User: The binder covers a surface of loops, with some helix and strand, on an SGNH/GDSL hydrolase family protein from Rhodococcus.

Target: MLFIGDSFTEGYGAADKRTQGFVPRLAALRGWDDVRIDGIGLTGFLRPGYIEEAQNTYLQRLKRLHKSGDFAPNLIVFQGGLNDSRYGSLQLTVAVRDTLNTAKELWPGAQLLLIGPITFQTSLAPVNAAYKRGALIADVPFIDANTQPIIPQEENVRLTIEDRWHPNDAGHQLVANTLSDRINALLRETP

Starting minibinder: MEKLKKKFYELAKEMNVNLSESEMERMFDMVKEQFPDYDDLSEDQYRKAFKALYKKVKLGEPIF

This is the structural model for those sequences.
Amino acid sequence: MLFIGDSFTEGYGAADKRTQGFVPRLAALRGWDDVRIDGIGLTGFLRPGYIEEAQNTYLQRLKRLHKSGDFAPNLIVFQGGLNDSRYGSLQLTVAVRDTLNTAKELWPGAQLLLIGPITFQTSLAPVNAAYKRGALIADVPFIDANTQPIIPQEENVRLTIEDRWHPNDAGHQLVANTLSDRINALLRETP
Amino acid sequence: MEKLKKKFYELAKEMNVNLSESEMERMFDMVKEQFPDYDDLSEDQYRKAFKALYKKVKLGEPIF
């Protein structure tokens, strides 16, 4: 299994990013043993890092992982949004669609899932919508973590670190619990 | 001394900015994470990287 995303997927805000972020917590809840975590700050479907030469868009990372030849995930979970807000909605929709379709070509047996921006902030609604549209076109399940927030505004101070964006340990656990429940709902809806 | 560290100390002096050791180490870690060949960057790439990361680290902007 592969989780690919930004600082949230890396586990930033937890006391130990590698063991206490939402991805390892979710893996424990679901009994997943072989999970690769590919989280890099300042990256997204369009944003390649702190400069363009970083070449760390999700598509660029997928191509490098596939070229290594030693990895074949049965599930690829994409998480992002917060680093894609400076781009046009159509450009972002196209990049999401094309990245998800390329992932299907690289690993035809893999199931795909897209998690939108993990924030209650309405300023991310355009990014969330572009993610949702791109996923729909690519026939990939979408988890809306923005208009159906996992950490709502009234819990935000308790469940985030001082930046008020990244979950703390309790926030990462709630993200994991909620994602596990939403994955279960998706499995019941698919034949 | 790693070339990355030398370049960033030179850029900090050139741009007359104050960075703590912990702030500078965070900047080094971010470059190393994103560039496996971080000692083979061009002068322009070192300058772009320093400017981008300085704002994030020194001004306390969230890093997503």

What does it touch there?

Advisor: The binder's second and third helices gather around target Y50, while its C-terminal tail lies against target S7, W165 and H166. All structures and binding outcomes here come from prediction, not measurement. Each variant is compared with the template, the best design so far.

User: What do M30I and F64L do together? Binder M30 packs against target L42, and F64 against L82, W165 and H166.

Advisor: Predicted affinity is lower. No reliable pose emerges, so neither substitution can be singled out.

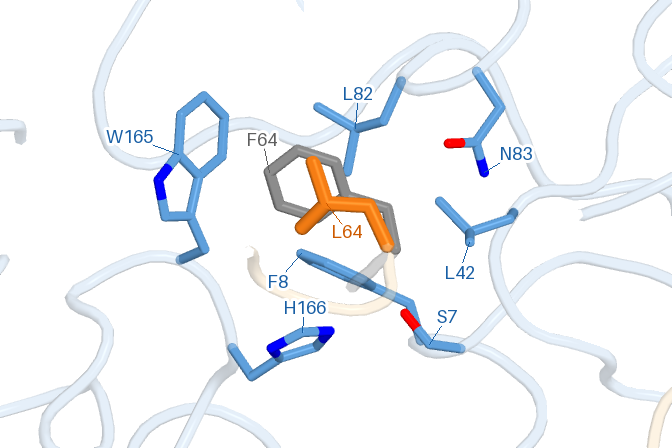
F64L near target S7, W165 and H166, with the old side chain gray, the new one orange and target residues blue. Dashes in these pictures mark polar contacts in a single prediction; the text goes by what most predictions agree on, which may be fewer bonds.

User: And P62A with F64Y? Binder P62 rests on target D163 and W165, which F64 also touches.

Advisor: This variant is far inferior by the score, and its placement is uncertain. Losing proline's rigidity or adding a hydroxyl could unsettle the tail.

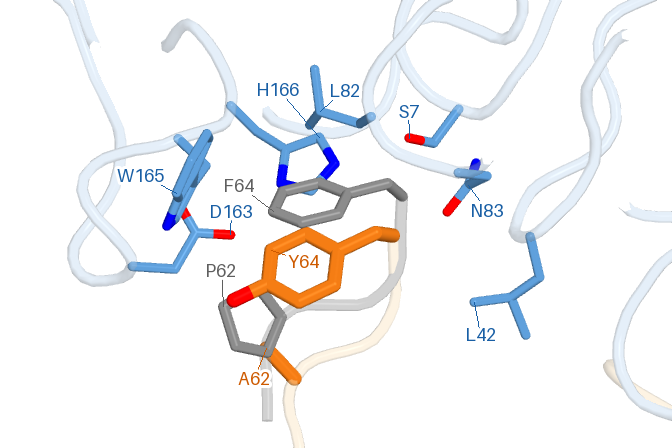
F64Y and P62A with target D163, W165 and H166.

User: V31A shortens a second-helix side chain that touches target Y50. What follows?

Advisor: It is predicted to weaken binding greatly. There is no dependable pose, but alanine probably leaves the tyrosine poorly supported.

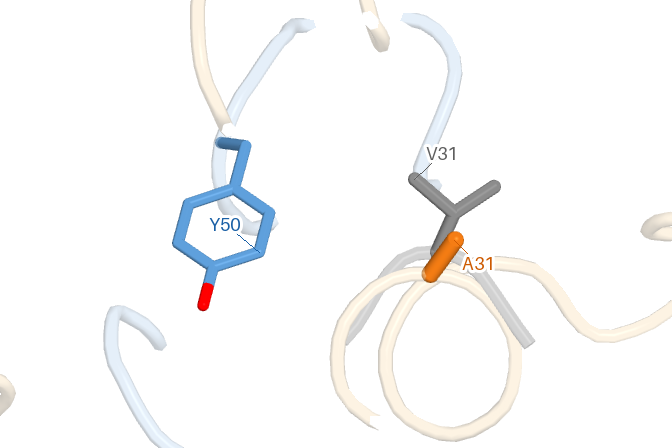
V31A beside target Y50.

User: What about A49S, in the third helix? That alanine also touches target Y50.

Advisor: Predicted affinity is much higher, and this becomes the template. Serine keeps the packing and adds a hydrogen bond to Y50, though binder A52 loses its contact there. A small polar partner seems to suit the tyrosine.

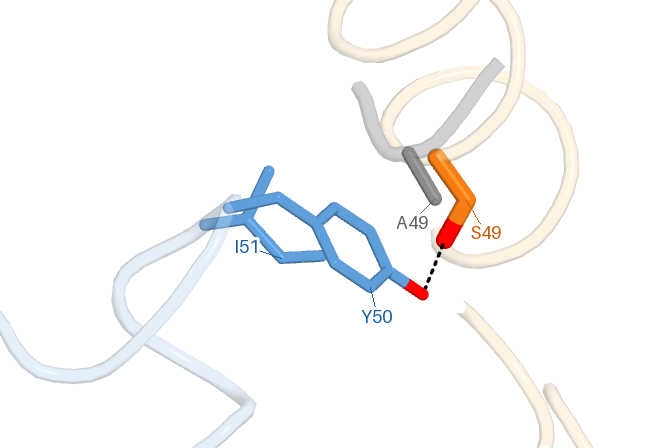
A49S with target Y50 and I51.

User: How do R26K and F35W fare? Binder R26 lies against target Y12, and the loop residue F35 covers Y50, I51, E53 and A54.

Advisor: The score is essentially unchanged, so the template stays. Lysine finds no steady contact, while tryptophan covers the same patch and hydrogen-bonds to Y50. A loss and a gain may cancel, or both may matter little.

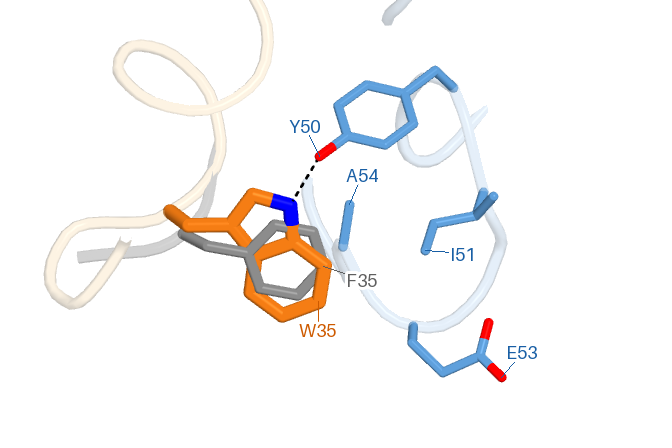
F35W with target Y50, I51, E53 and A54.

User: Suppose V31A comes with E33L. Binder V31 meets target Y50, and E33 touches I40 near the like-charged E10.

Advisor: The pair is inferior by the score. Leucine keeps the I40 contact without the repulsion, but alanine hardly reaches Y50, the likelier cost given V31A's result alone.

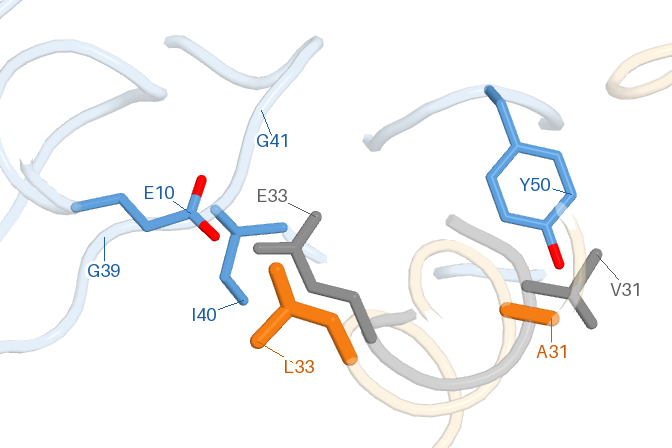
E33L and V31A with target E10, I40 and Y50.

User: F35L and F64L replace the binder's rings on target Y50 and W165. What happens?

Advisor: Predicted affinity is far lower, with no trustworthy pose. Leucine may cover the Y50 patch too thinly, though the substitutions are not separated here.

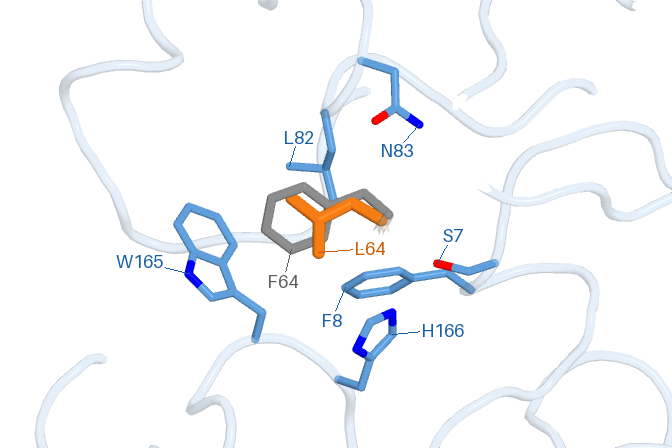
F64L with target L82, W165 and H166.

User: A52Y enlarges a third-helix residue that only grazes target Y50 and I51. How does it do?

Advisor: It is predicted to weaken binding. The tyrosine packs against target L42 and Y50 and hydrogen-bonds to R47, while binder K56 loses its L42 contact. The ring may crowd its neighbor, but the contacts do not clearly explain the decline.

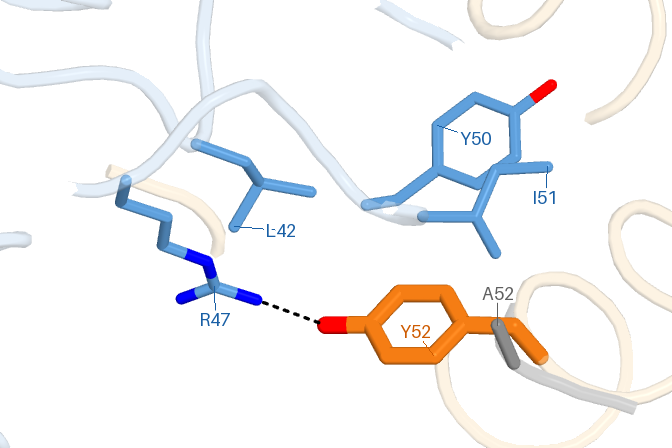
A52Y with target L42, R47 and Y50.

User: And F35D with I63Y? Binder F35 covers the target's Y50 patch, while I63 touches L42 and makes backbone hydrogen bonds to S7 and H166.

Advisor: By the score, this is greatly inferior. Aspartate scarcely touches Y50 and puts negative charge near target E53. Tyrosine reaches S7, Y12, G41 and L42, but the backbone bond to S7 goes, as does binder P62's packing. Either substitution could be responsible.

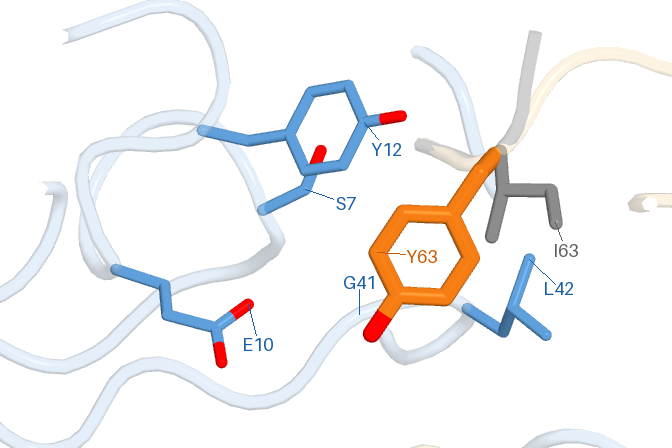
I63Y with target S7, Y12, G41 and L42.

User: What does Q34L do? This second-helix glutamine touches target I40, G49, Y50 and A54, and hydrogen-bonds to the backbone of G41 and Y50.

Advisor: Predicted affinity drops steeply, and no pose is convincing. Leucine's side chain cannot form those hydrogen bonds, which probably anchor the helix.

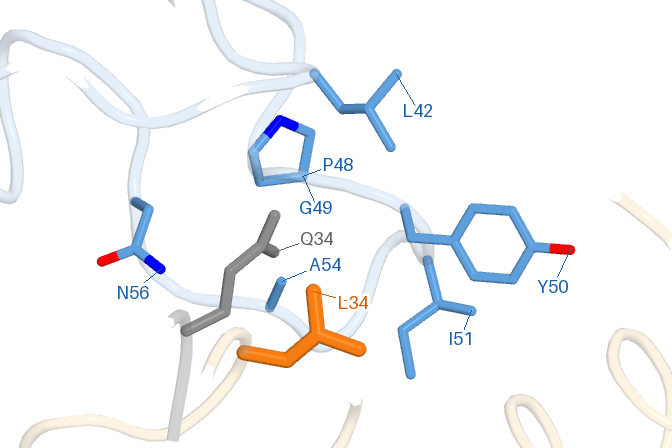
Q34L with target G49, Y50 and A54.

User: What about M30I and F64L on the current template? Binder M30 now just brushes target L42 and Y50, and F64 touches L82, W165 and H166.

Advisor: This time the pair is predicted to strengthen binding, and both carry forward. Isoleucine packs against Y50. Leucine retains L82, W165 and the backbone hydrogen bonds to target S7 and N83, but loses H166. Only binder S49 distinguishes this from the earlier attempt, so it may steady the pose enough for the pair to help.

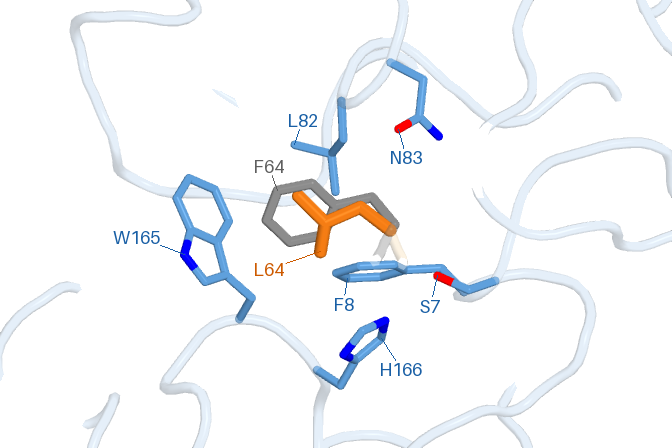
F64L with target S7, L82, N83 and W165.

User: How about V31A with E33K? Binder V31 still contacts target Y50, and E33 lies on I40 near E10.

Advisor: The variant is far inferior by the score. Lysine keeps I40 and hydrogen-bonds to the backbone of target G39, but alanine largely loses Y50. All three variants containing V31A fall behind, which points to that missing packing.

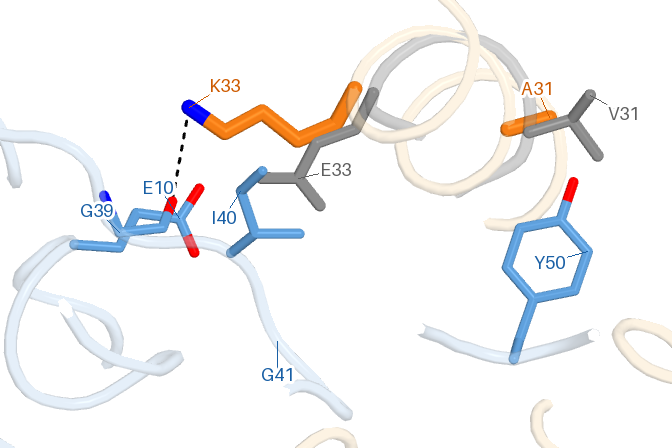
E33K and V31A with target G39, I40 and Y50.

User: What comes of E33D and L64R? Binder E33 sits near target E10, and L64 against L82 and W165.

Advisor: They are predicted to weaken binding sharply, leaving the pose unresolved. Aspartate retains the negative charge, and arginine brings charge to largely nonpolar neighbors, a plausible but unisolated cause.

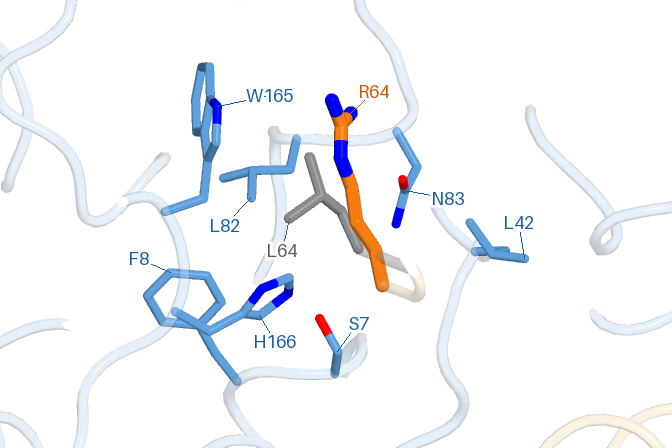
L64R with target L82, W165 and H166.

User: And E23Q with I63V? Binder E23 has no lasting target contact, while I63 touches L42.

Advisor: Predicted affinity is about the same, and the template stands. Glutamine stays out of contact. Valine preserves the L42 packing and backbone bonds to target S7 and H166, so isoleucine's extra carbon seems dispensable.

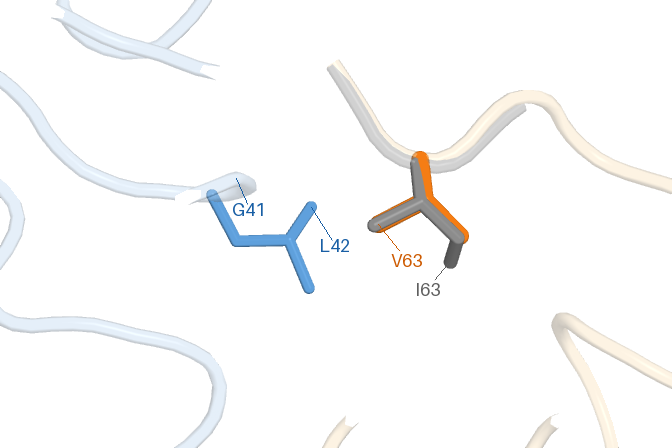
I63V with target G41 and L42.

User: P62L replaces the tail proline resting on target D163 and W165. What results?

Advisor: Predicted affinity is much lower, with no credible pose. Proline may hold the tail in shape for its backbone hydrogen bonds, which would also fit the variant containing P62A.

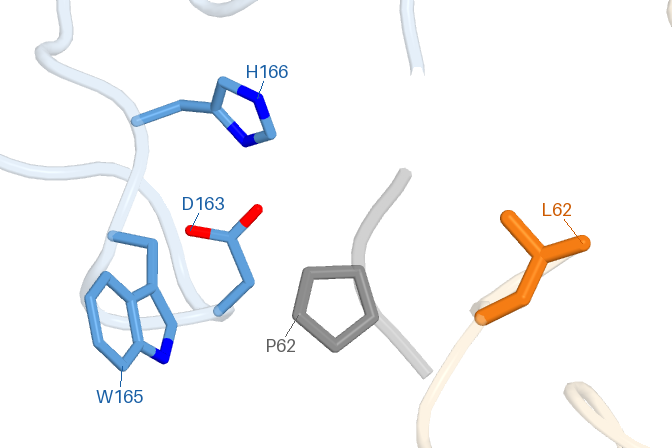
P62L laid onto the earlier design's pose, with target D163, W165 and H166.

User: What about E33K with Q45V? Binder E33 touches target I40 near E10, and Q45, in the third helix, skims I51 and E53.

Advisor: This variant is superior by the score and becomes the template. Lysine contacts E10 and I40 and hydrogen-bonds to the G39 backbone. Valine packs against E53, and binder L64 gains contact with H166. Replacing repulsion with attraction near E10 plausibly helps, but the credit belongs to the pair.

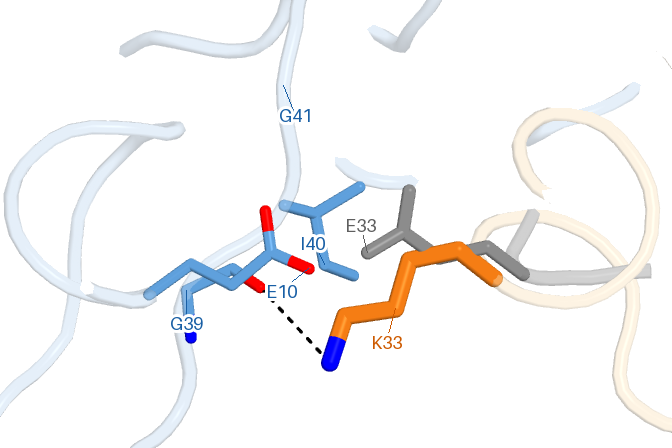
E33K with target E10, G39 and I40.

User: Which design is best overall?

Advisor: That last template, carrying M30I, E33K, Q45V, A49S and F64L. Its predicted affinity is far higher than the starting design's, and its interface is confidently modelled.

Final sequence: MEKLKKKFYELAKEMNVNLSESEMERMFDIVKKQFPDYDDLSEDVYRKSFKALYKKVKLGEPIL

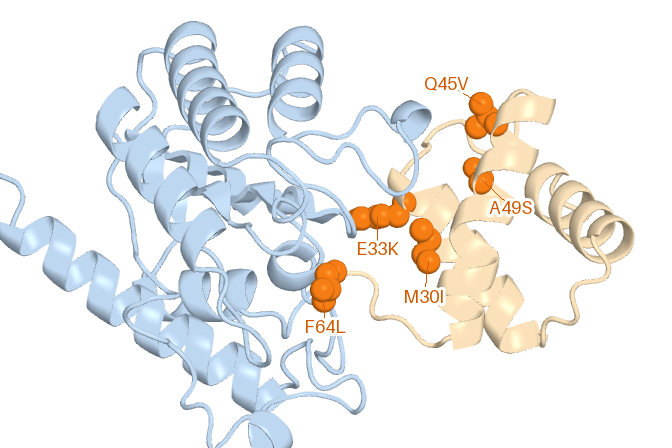
The final complex, with the target pale blue, the binder pale orange and side chains differing from the start as orange spheres.

User: What does this target want from a binder?

Advisor: The predictions favor enclosing target Y50 with binder V31, I30 and L53, an aromatic ring at 35 and a small hydrogen-bonding serine at 49. They favor glutamine at 34 to grip the target backbone. Lysine at 33, near target E10, and valine at 45 do well together. In the tail, they favor proline at 62, isoleucine or valine at 63 and a hydrophobic residue at 64, with backbone bonds to target S7, N83 and H166.

They disfavor alanine at 31, leucine at 34 or 62, and tyrosine at 52. Nonaromatic residues at 35, tyrosine at 63 and tyrosine or arginine at 64 also look risky, though each appears only alongside another substitution.